# Interface changes in a minibinder against adenine phosphoribosyltransferase

The target is adenine phosphoribosyltransferase from *Thermoanaerobacter pseudethanolicus*.

Target sequence: MTLEEIKMMIREIPDFPKKGIKFKDITPVLKDAKAFNYSIEMLAKALEGRKFDLIAAPEARGFLFGAPLAYRLGVGFVPVRKPGKLPAETLSYEYELEYGTDSLEIHKDAVLEGQRVVIVDDLLATGGTIYASAKLVESLGGIVDSIIFLTELTFLDGRKKLDGYDIISLIKF

Starting binder: RPLSAAEFRRRLAALVDEVVERVANAHGLDPDDFEVYAFASLDADGNPTAVIGIKHGDRAWDFDVPV

Folding the sequences together gives this model.
Amino acid sequence: MTLEEIKMMIREIPDFPKKGIKFKDITPVLKDAKAFNYSIEMLAKALEGRKFDLIAAPEARGFLFGAPLAYRLGVGFVPVRKPGKLPAETLSYEYELEYGTDSLEIHKDAVLEGQRVVIVDDLLATGGTIYASAKLVESLGGIVDSIIFLTELTFLDGRKKLDGYDIISLIKF
Amino acid sequence: RPLSAAEFRRRLAALVDEVVERVANAHGLDPDDFEVYAFASLDADGNPTAVIGIKHGDRAWDFDVPV
Repeated sequence: MTLEEIKMMIREIPDFPKKGIKFKDITPVLKDAKAFNYSIEMLAKALEGRKFDLIAAPEARGFLFGAPLAYRLGVGFVPVRKPGKLPAETLSYEYELEYGTDSLEIHKDAVLEGQRVVIVDDLLATGGTIYASAKLVESLGGIVDSIIFLTELTFLDGRKKLDGYDIISLIKF
Repeated sequence: RPLSAAEFRRRLAALVDEVVERVANAHGLDPDDFEVYAFASLDADGNPTAVIGIKHGDRAWDFDVPV
């Protein structure tokens, strides 16, 4: 299996849900056991040779790849969630949206000073959620080793938002 | 609860309309000039989600929404 075959499995429907919209759907990759396994293996391969302690991933969708990847690599997994979702004391990061604010939380004990963390998500769009996740890791004294994505929407230029971090994406659109 | 394909399409279309209107109004822009993109996936509970991306010139916005 190849990354090009995974890219072709991502469902693309023009003019969906409405005329003029460019629609993509990753769920066929999640459903197919070989494709999902291969995606995790290729994420792991892209991190080969790196030394790090933890995988972090934001909700809602980063968990689908981050937890299996952490298992595959034999490292711990740390969730980043919306406010009120984590069951213990948290650190919050508030960030501006184009018409308001949003925030993310991480457990205060999620990352020890000097630990290296890889942040994982399924898609790089504009990079806002991942930027917030990186800031949370750093606020706990962690080091963001790299940020890795299965897919990237290059026309949204999320790499500029994440300038200064080592960004890896496997499938570019 | 699983959505039918028709209900998924209808809900996503309504969400696109909402975020396009919010961006257009917040920035004083013409929504006819937007490039709009949707990327569907599942959340950790298996519920459908989407990222709605909007581009206008050098500016871009995205919205991660439950469907």

All structures and binding outcomes here are computed rather than measured.

## 1. Val19Ala, Ser41Gly, Leu42Lys

Together, Val19Ala, Ser41Gly and Leu42Lys are predicted to improve binding over the starting design. On the binder's first strand, Ser41 rests against target Arg61, whereas Gly41 only grazes that area. Binder Thr49 gains a hydrogen bond to the same arginine, perhaps because removing the serine side chain gives it room.

Lys42 keeps leucine's contact with target Thr27 but loses Leu30, and binder Ala44 loses its backbone hydrogen bond to target Ala60. In the helix, Ala19 gives up a faint contact with target Tyr99. No single change can be credited, and all three carry forward as the parent.

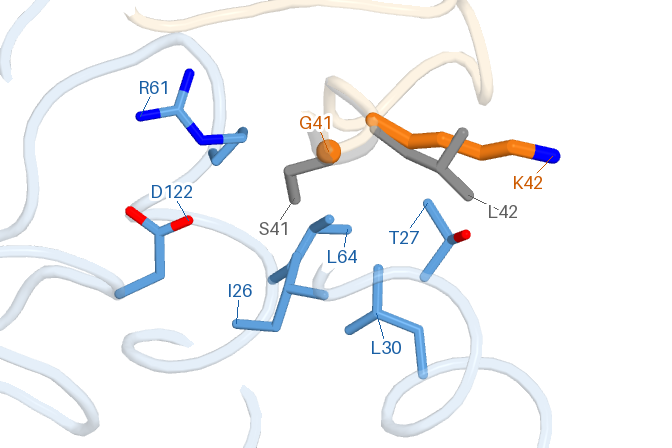
Leu42Lys and Ser41Gly, with old side chains in gray, new in orange, and target residues including Thr27, Leu30 and Arg61 in blue. Dashes in these pictures mark polar contacts in a single prediction; only those that persist from model to model count as bonds in the text.

## 2. Ala44Trp, Asp62Asn

With Ala44Trp and Asp62Asn, computed binding goes down sharply. In a binder loop, Trp44 extends alanine's contact with target Phe63 to Leu64 and Ala67, and restores the backbone bond to target Ala60. On the third strand, Asn62 keeps aspartate's hydrogen bonds to target Thr126 and adds one from its backbone to target Tyr99.

However, binder Arg22 leaves Tyr99, and binder His27 loses its hydrogen bond to target Glu98. Either the added bulk or the lost charge could be responsible. The parent stays.

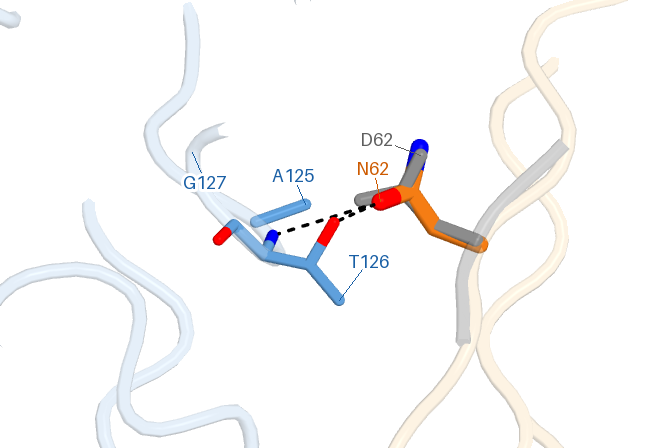
Asp62Asn beside target Ala125, Thr126 and Gly127.

## 3. Ala38Leu, Ala44Met

The variant carrying Ala38Leu and Ala44Met is less likely to bind, by the model. Binder Ala38 pairs with target Lys22 and Lys24 through backbone hydrogen bonds. Leucine keeps these and adds packing against target Pro17, Ile21 and Phe23, while Met44, like alanine, meets only target Phe63.

Elsewhere, binder Lys55 and Trp61 lose their hydrogen bonds to target Phe155 and Glu98, although binder Arg59 gains a salt bridge to Glu98. The larger side chains may shift how the binder sits. Neither is kept.

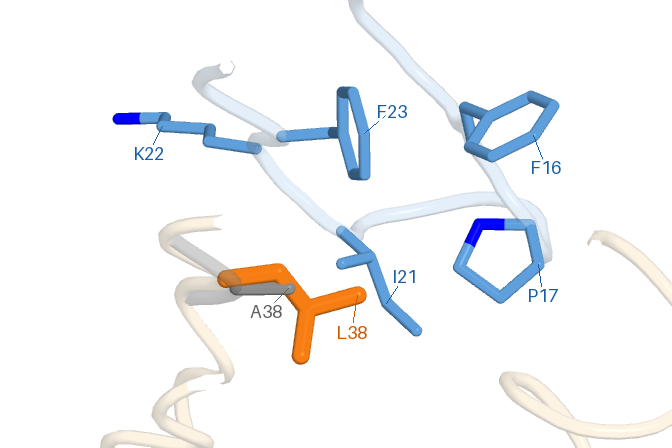
Ala38Leu among target Pro17, Ile21 and Phe23.

## 4. Gly41Tyr, Val51Pro

The pair Gly41Tyr and Val51Pro is strongly disfavored by the calculation. The binder cannot be placed reliably, so its new contacts are unknown. In the parent, Gly41 lies close to target Asp25, Ile26, Thr27 and Arg61, where a tyrosine ring may not fit. Val51 touches target Leu123 from the second strand, which proline could disrupt because it lacks a backbone NH. Both changes are dropped.

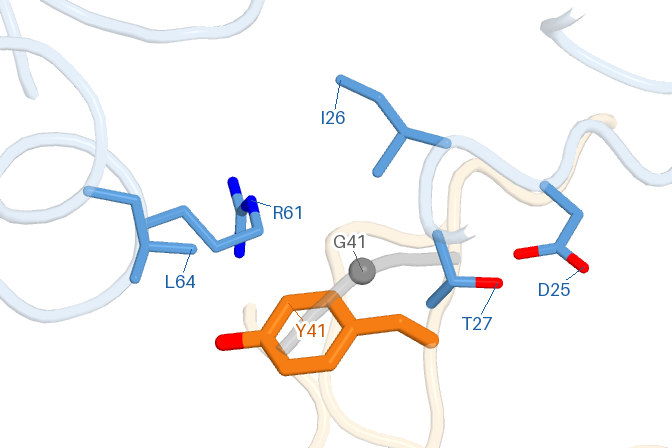
Gly41Tyr with target Asp25, Ile26, Thr27 and Arg61.

## 5. Ala38Val, Lys42Val

With Ala38Val and Lys42Val, computed binding goes up slightly. Binder Val38 preserves the backbone pairing and adds nonpolar contact with target Ile21 and Phe23. Val42 touches target Thr27 as lysine does, and binder Ala13 gains contact with target Lys18. Valine's branched side chain suits strands, which may help at either position. This variant becomes the parent.

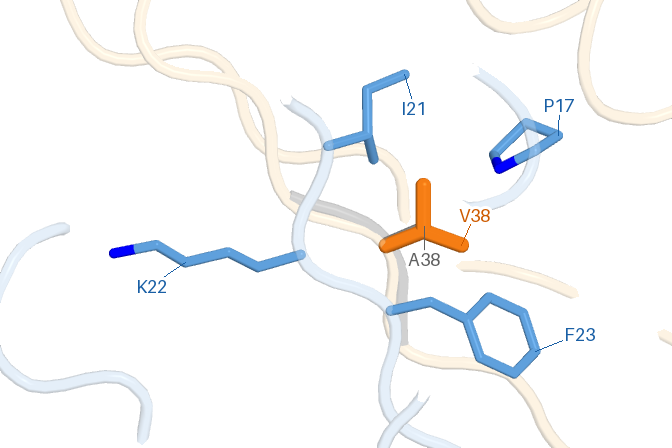
Ala38Val next to target Ile21, Lys22 and Phe23.

## 6. His27Tyr, Asp43Trp, Val51Phe

Combining His27Tyr, Asp43Trp and Val51Phe is predicted to impair binding severely. In the parent, His27 hydrogen-bonds to target Glu98, Asp43 touches target Ala60, and Val51 meets target Leu123. Each becomes a larger aromatic residue, so crowding is plausible, but the model yields no trustworthy arrangement in which to locate the problem. The parent is retained.

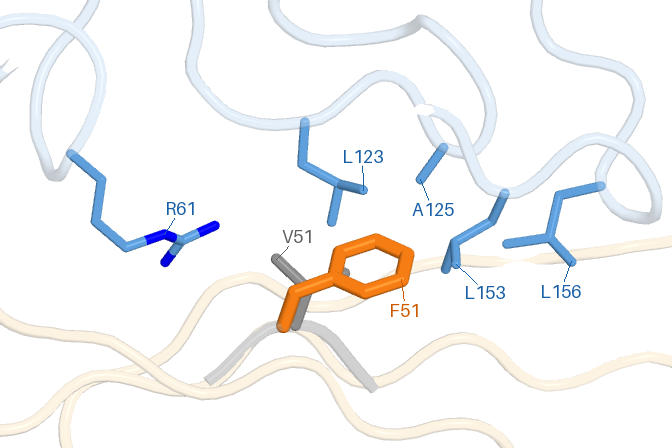
Val51Phe near target Arg61, Leu123 and Leu153.

## 7. Asp17Tyr, Gly41Trp

Asp17Tyr and Gly41Trp make the design much less likely to bind, by the model. On the binder helix, Tyr17 replaces a salt bridge to target Lys18 with a hydrogen bond. Trp41 presses against target Ile26, Arg61, Asp122 and Leu123, while nearby binder Phe39 trades target Thr151 for Ile10.

As in variant 4, position 41 may lack room for a ring, though the lost charge pair could also matter. Neither change carries forward.

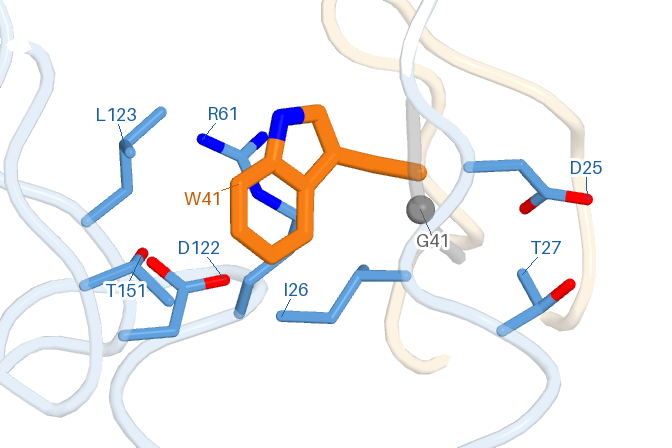
Gly41Trp with target Ile26, Arg61, Asp122 and Leu123.

## 8. Phe39Met, Asp62Glu

Phe39Met with Asp62Glu leaves computed binding about the same. On the binder's first strand, Met39 retains target Lys24 and Leu123 but exchanges Ile26 and Thr151 for Ile10 and Asp25. A flexible nonpolar chain seems able to stand in for the ring. Glu62 preserves both the negative charge and the hydrogen bonds to target Thr126. The parent stays.

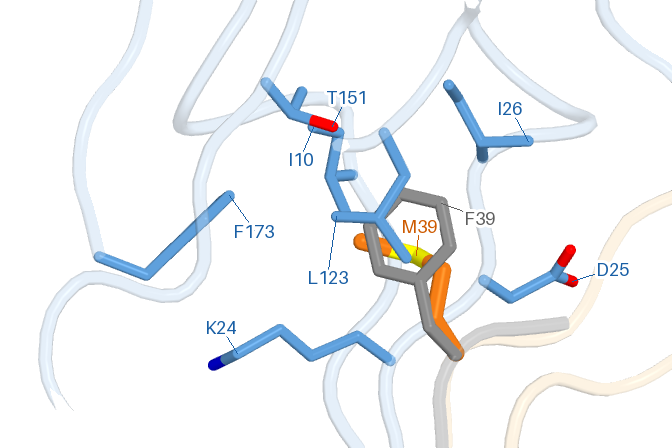
Phe39Met among target Ile10, Lys24, Ile26 and Leu123.

## 9. Phe39Trp, Ala40Ile

Phe39Trp plus Ala40Ile is disfavored by the calculation. Binder Trp39 keeps phenylalanine's partners, reaches target Ile10 and Phe173, and hydrogen-bonds to target Asp122. Ile40 repeats alanine's contacts, including backbone bonds to target Lys24 and Ile26.

Meanwhile, Phe8 and Val16 on the binder helix lose target Phe23 and Ile21, respectively. A bulkier strand may gain local contact at the helix's expense. Both changes are set aside.

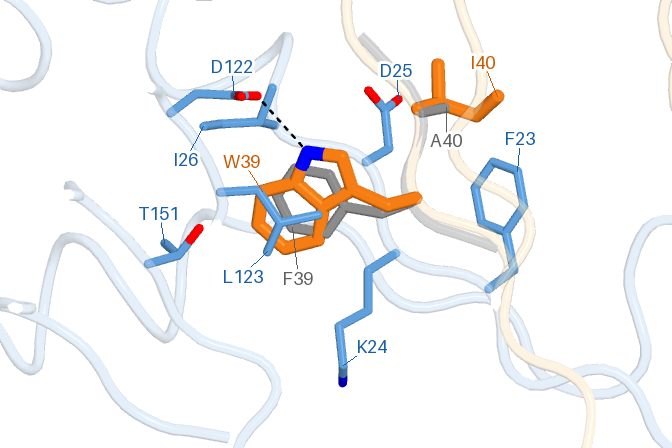
Phe39Trp and Ala40Ile beside target Phe23, Ile26, Asp122 and Leu123.

## 10. Val36Ile, Val38Ala

Val36Ile and Val38Ala together are predicted to make little difference. Binder Ile36 keeps valine's contact with target Ile21 and its backbone bond to target Lys22. Ala38 loses its packing against target Ile21 and Phe23 but remains paired through the backbone.

Binder Glu35 and Tyr37 gain polar contacts with target Lys22. These may compensate, or the packing at position 38 may simply contribute little. The parent keeps both valines.

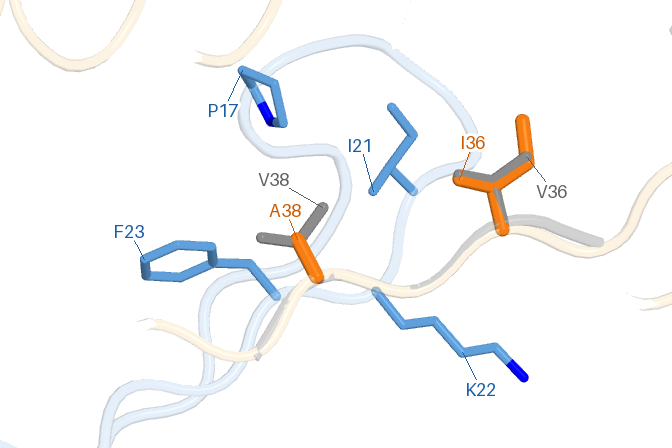
Val36Ile and Val38Ala alongside target Ile21, Lys22 and Phe23.

## 11. Tyr37Glu, Val42Leu

With Tyr37Glu and Val42Leu, the design is more likely to bind, by the model. Binder Glu37 still lies against target Lys22 and Phe155 and adds a salt bridge to target Lys24, plausibly a good use of negative charge beside two lysines. Leu42, the starting residue, reaches beyond target Thr27 to regain Leu30.

Binder Arg9 and Ala44 recover hydrogen bonds to the backbones of target Asp15 and Ala60, while binder Val36 loses its bond to target Lys22. Either change could drive the gain, and both enter the new parent.

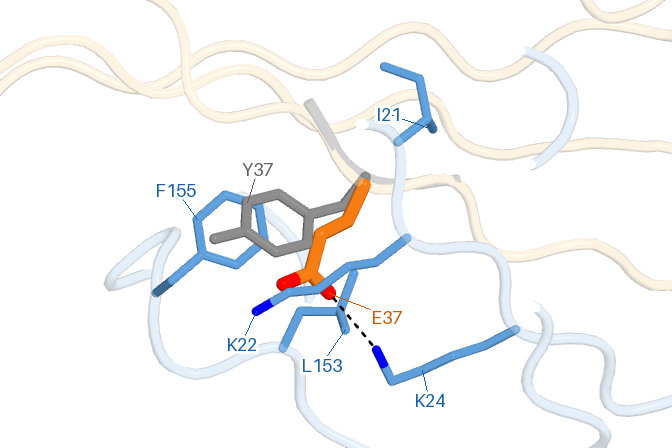
Tyr37Glu near target Lys22, Lys24 and Phe155.

## 12. Gly53Val, Lys55Glu, Trp61Tyr

After Gly53Val, Lys55Glu and Trp61Tyr, computed binding goes down. On the binder's second strand, Val53 makes fuller contact with target Leu156. Glu55 also reaches Leu156, but cannot donate lysine's hydrogen bond to the backbone of target Phe155. On the third strand, Tyr61 touches target Glu98 without tryptophan's hydrogen bond. These losses may outweigh the hydrogen bonds gained by binder His27 and Val36. The parent stands.

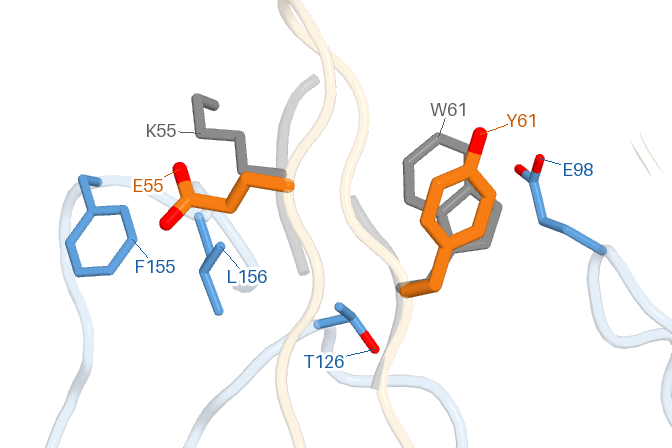
Lys55Glu and Trp61Tyr with target Glu98, Phe155 and Leu156.

## 13. Glu35Gln, Phe39Met

Glu35Gln with Phe39Met is neither favored nor disfavored by the calculation. Binder Gln35 rests against target Phe155 as glutamate does, suggesting that this contact needs no charge. Met39 again gives up target Ile26 and Thr151, now for Ile10, Asp25 and Phe173. Neither change is adopted.

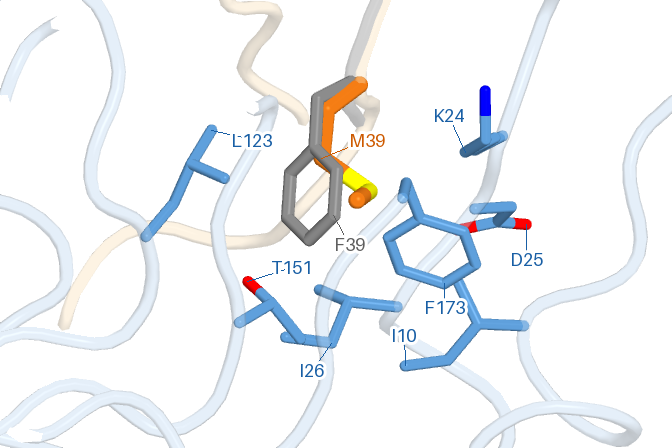
Phe39Met with target Ile10, Asp25, Leu123 and Phe173.

## 14. Phe8Tyr, Glu18Ala

The helix changes Phe8Tyr and Glu18Ala leave predicted binding essentially level. Binder Tyr8 maintains the aromatic packing against target Phe16 and Phe23, and position 18 has no lasting target contact with either side chain. Binder Trp61 loses its hold on target Glu98 without evident cost, which cautions against blaming that bond alone in variant 12. The parent is unchanged.

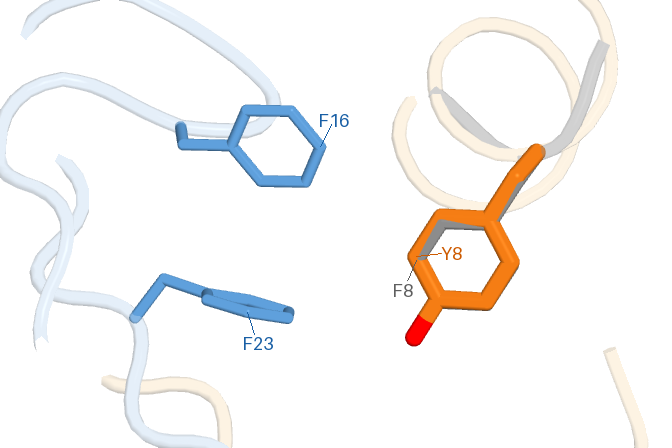
Phe8Tyr beside target Phe16 and Phe23.

## 15. Ser4Thr, Phe39Met

With Ser4Thr and Phe39Met, computed binding hardly moves. Neither serine nor threonine at binder loop position 4 engages the target consistently, and Met39 makes the same exchange as in variant 13. The binder helix loses some packing against target Lys18 and Tyr99, and binder Glu37 approaches the like-charged target Glu12, with no apparent net penalty. The changes are not kept.

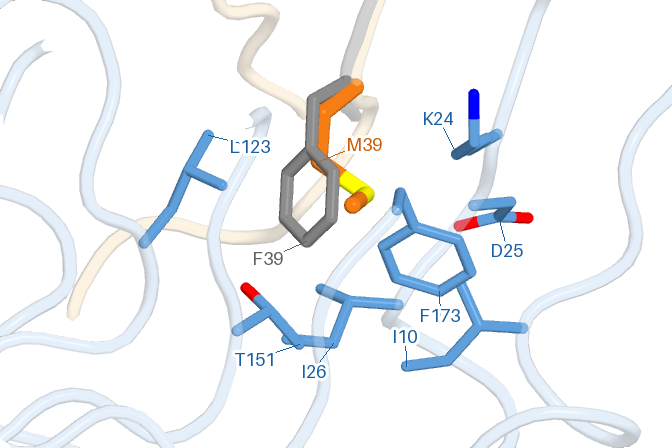
Phe39Met near target Lys24, Ile26, Thr151 and Phe173.

## Final design

Variant 11 is the best overall and is far more likely to bind than the starting design, by the model. It carries Val19Ala, Tyr37Glu, Ala38Val and Ser41Gly, with position 42 back at leucine.

Final binder: RPLSAAEFRRRLAALVDEAVERVANAHGLDPDDFEVEVFAGLDADGNPTAVIGIKHGDRAWDFDVPV

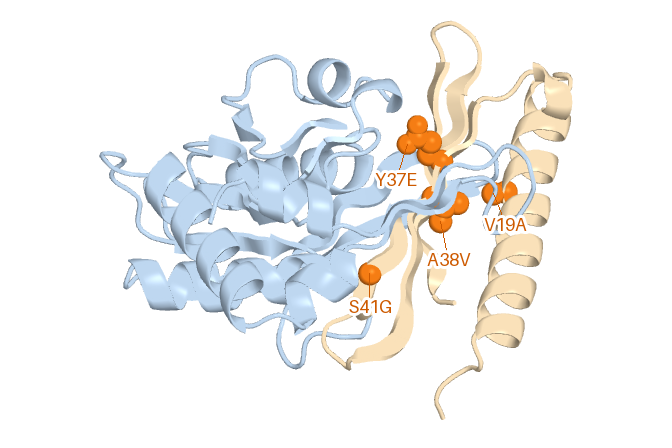
The final complex, with the target in pale blue, the binder in pale orange and side chains that differ from the start as orange spheres.

## What this target wants

The predictions favor a binder strand that pairs with target Lys22 through Ile26 using the backbone at positions 38 and 40. Along it, the preferred combination is Glu37 facing target Lys24, valine or alanine at 38, phenylalanine or methionine at 39, small Ala40 and Gly41, and Leu42 against target Thr27 and Leu30.

Around this strand, favored designs keep an aromatic residue at 8 for target Phe16 and Phe23, Val51 for target Leu123, and Lys55 for the backbone of target Phe155. Acidic side chains at binder positions 17, 62 and 64 meet target Lys18, Thr126 and Arg61, respectively.

The main thing to avoid appears to be excess bulk. Variants with large residues at 40, 41 or 44, leucine at 38, or phenylalanine or proline at 51 are all disfavored, even when they add contacts. Each comes with other changes, so these individual preferences remain inferences.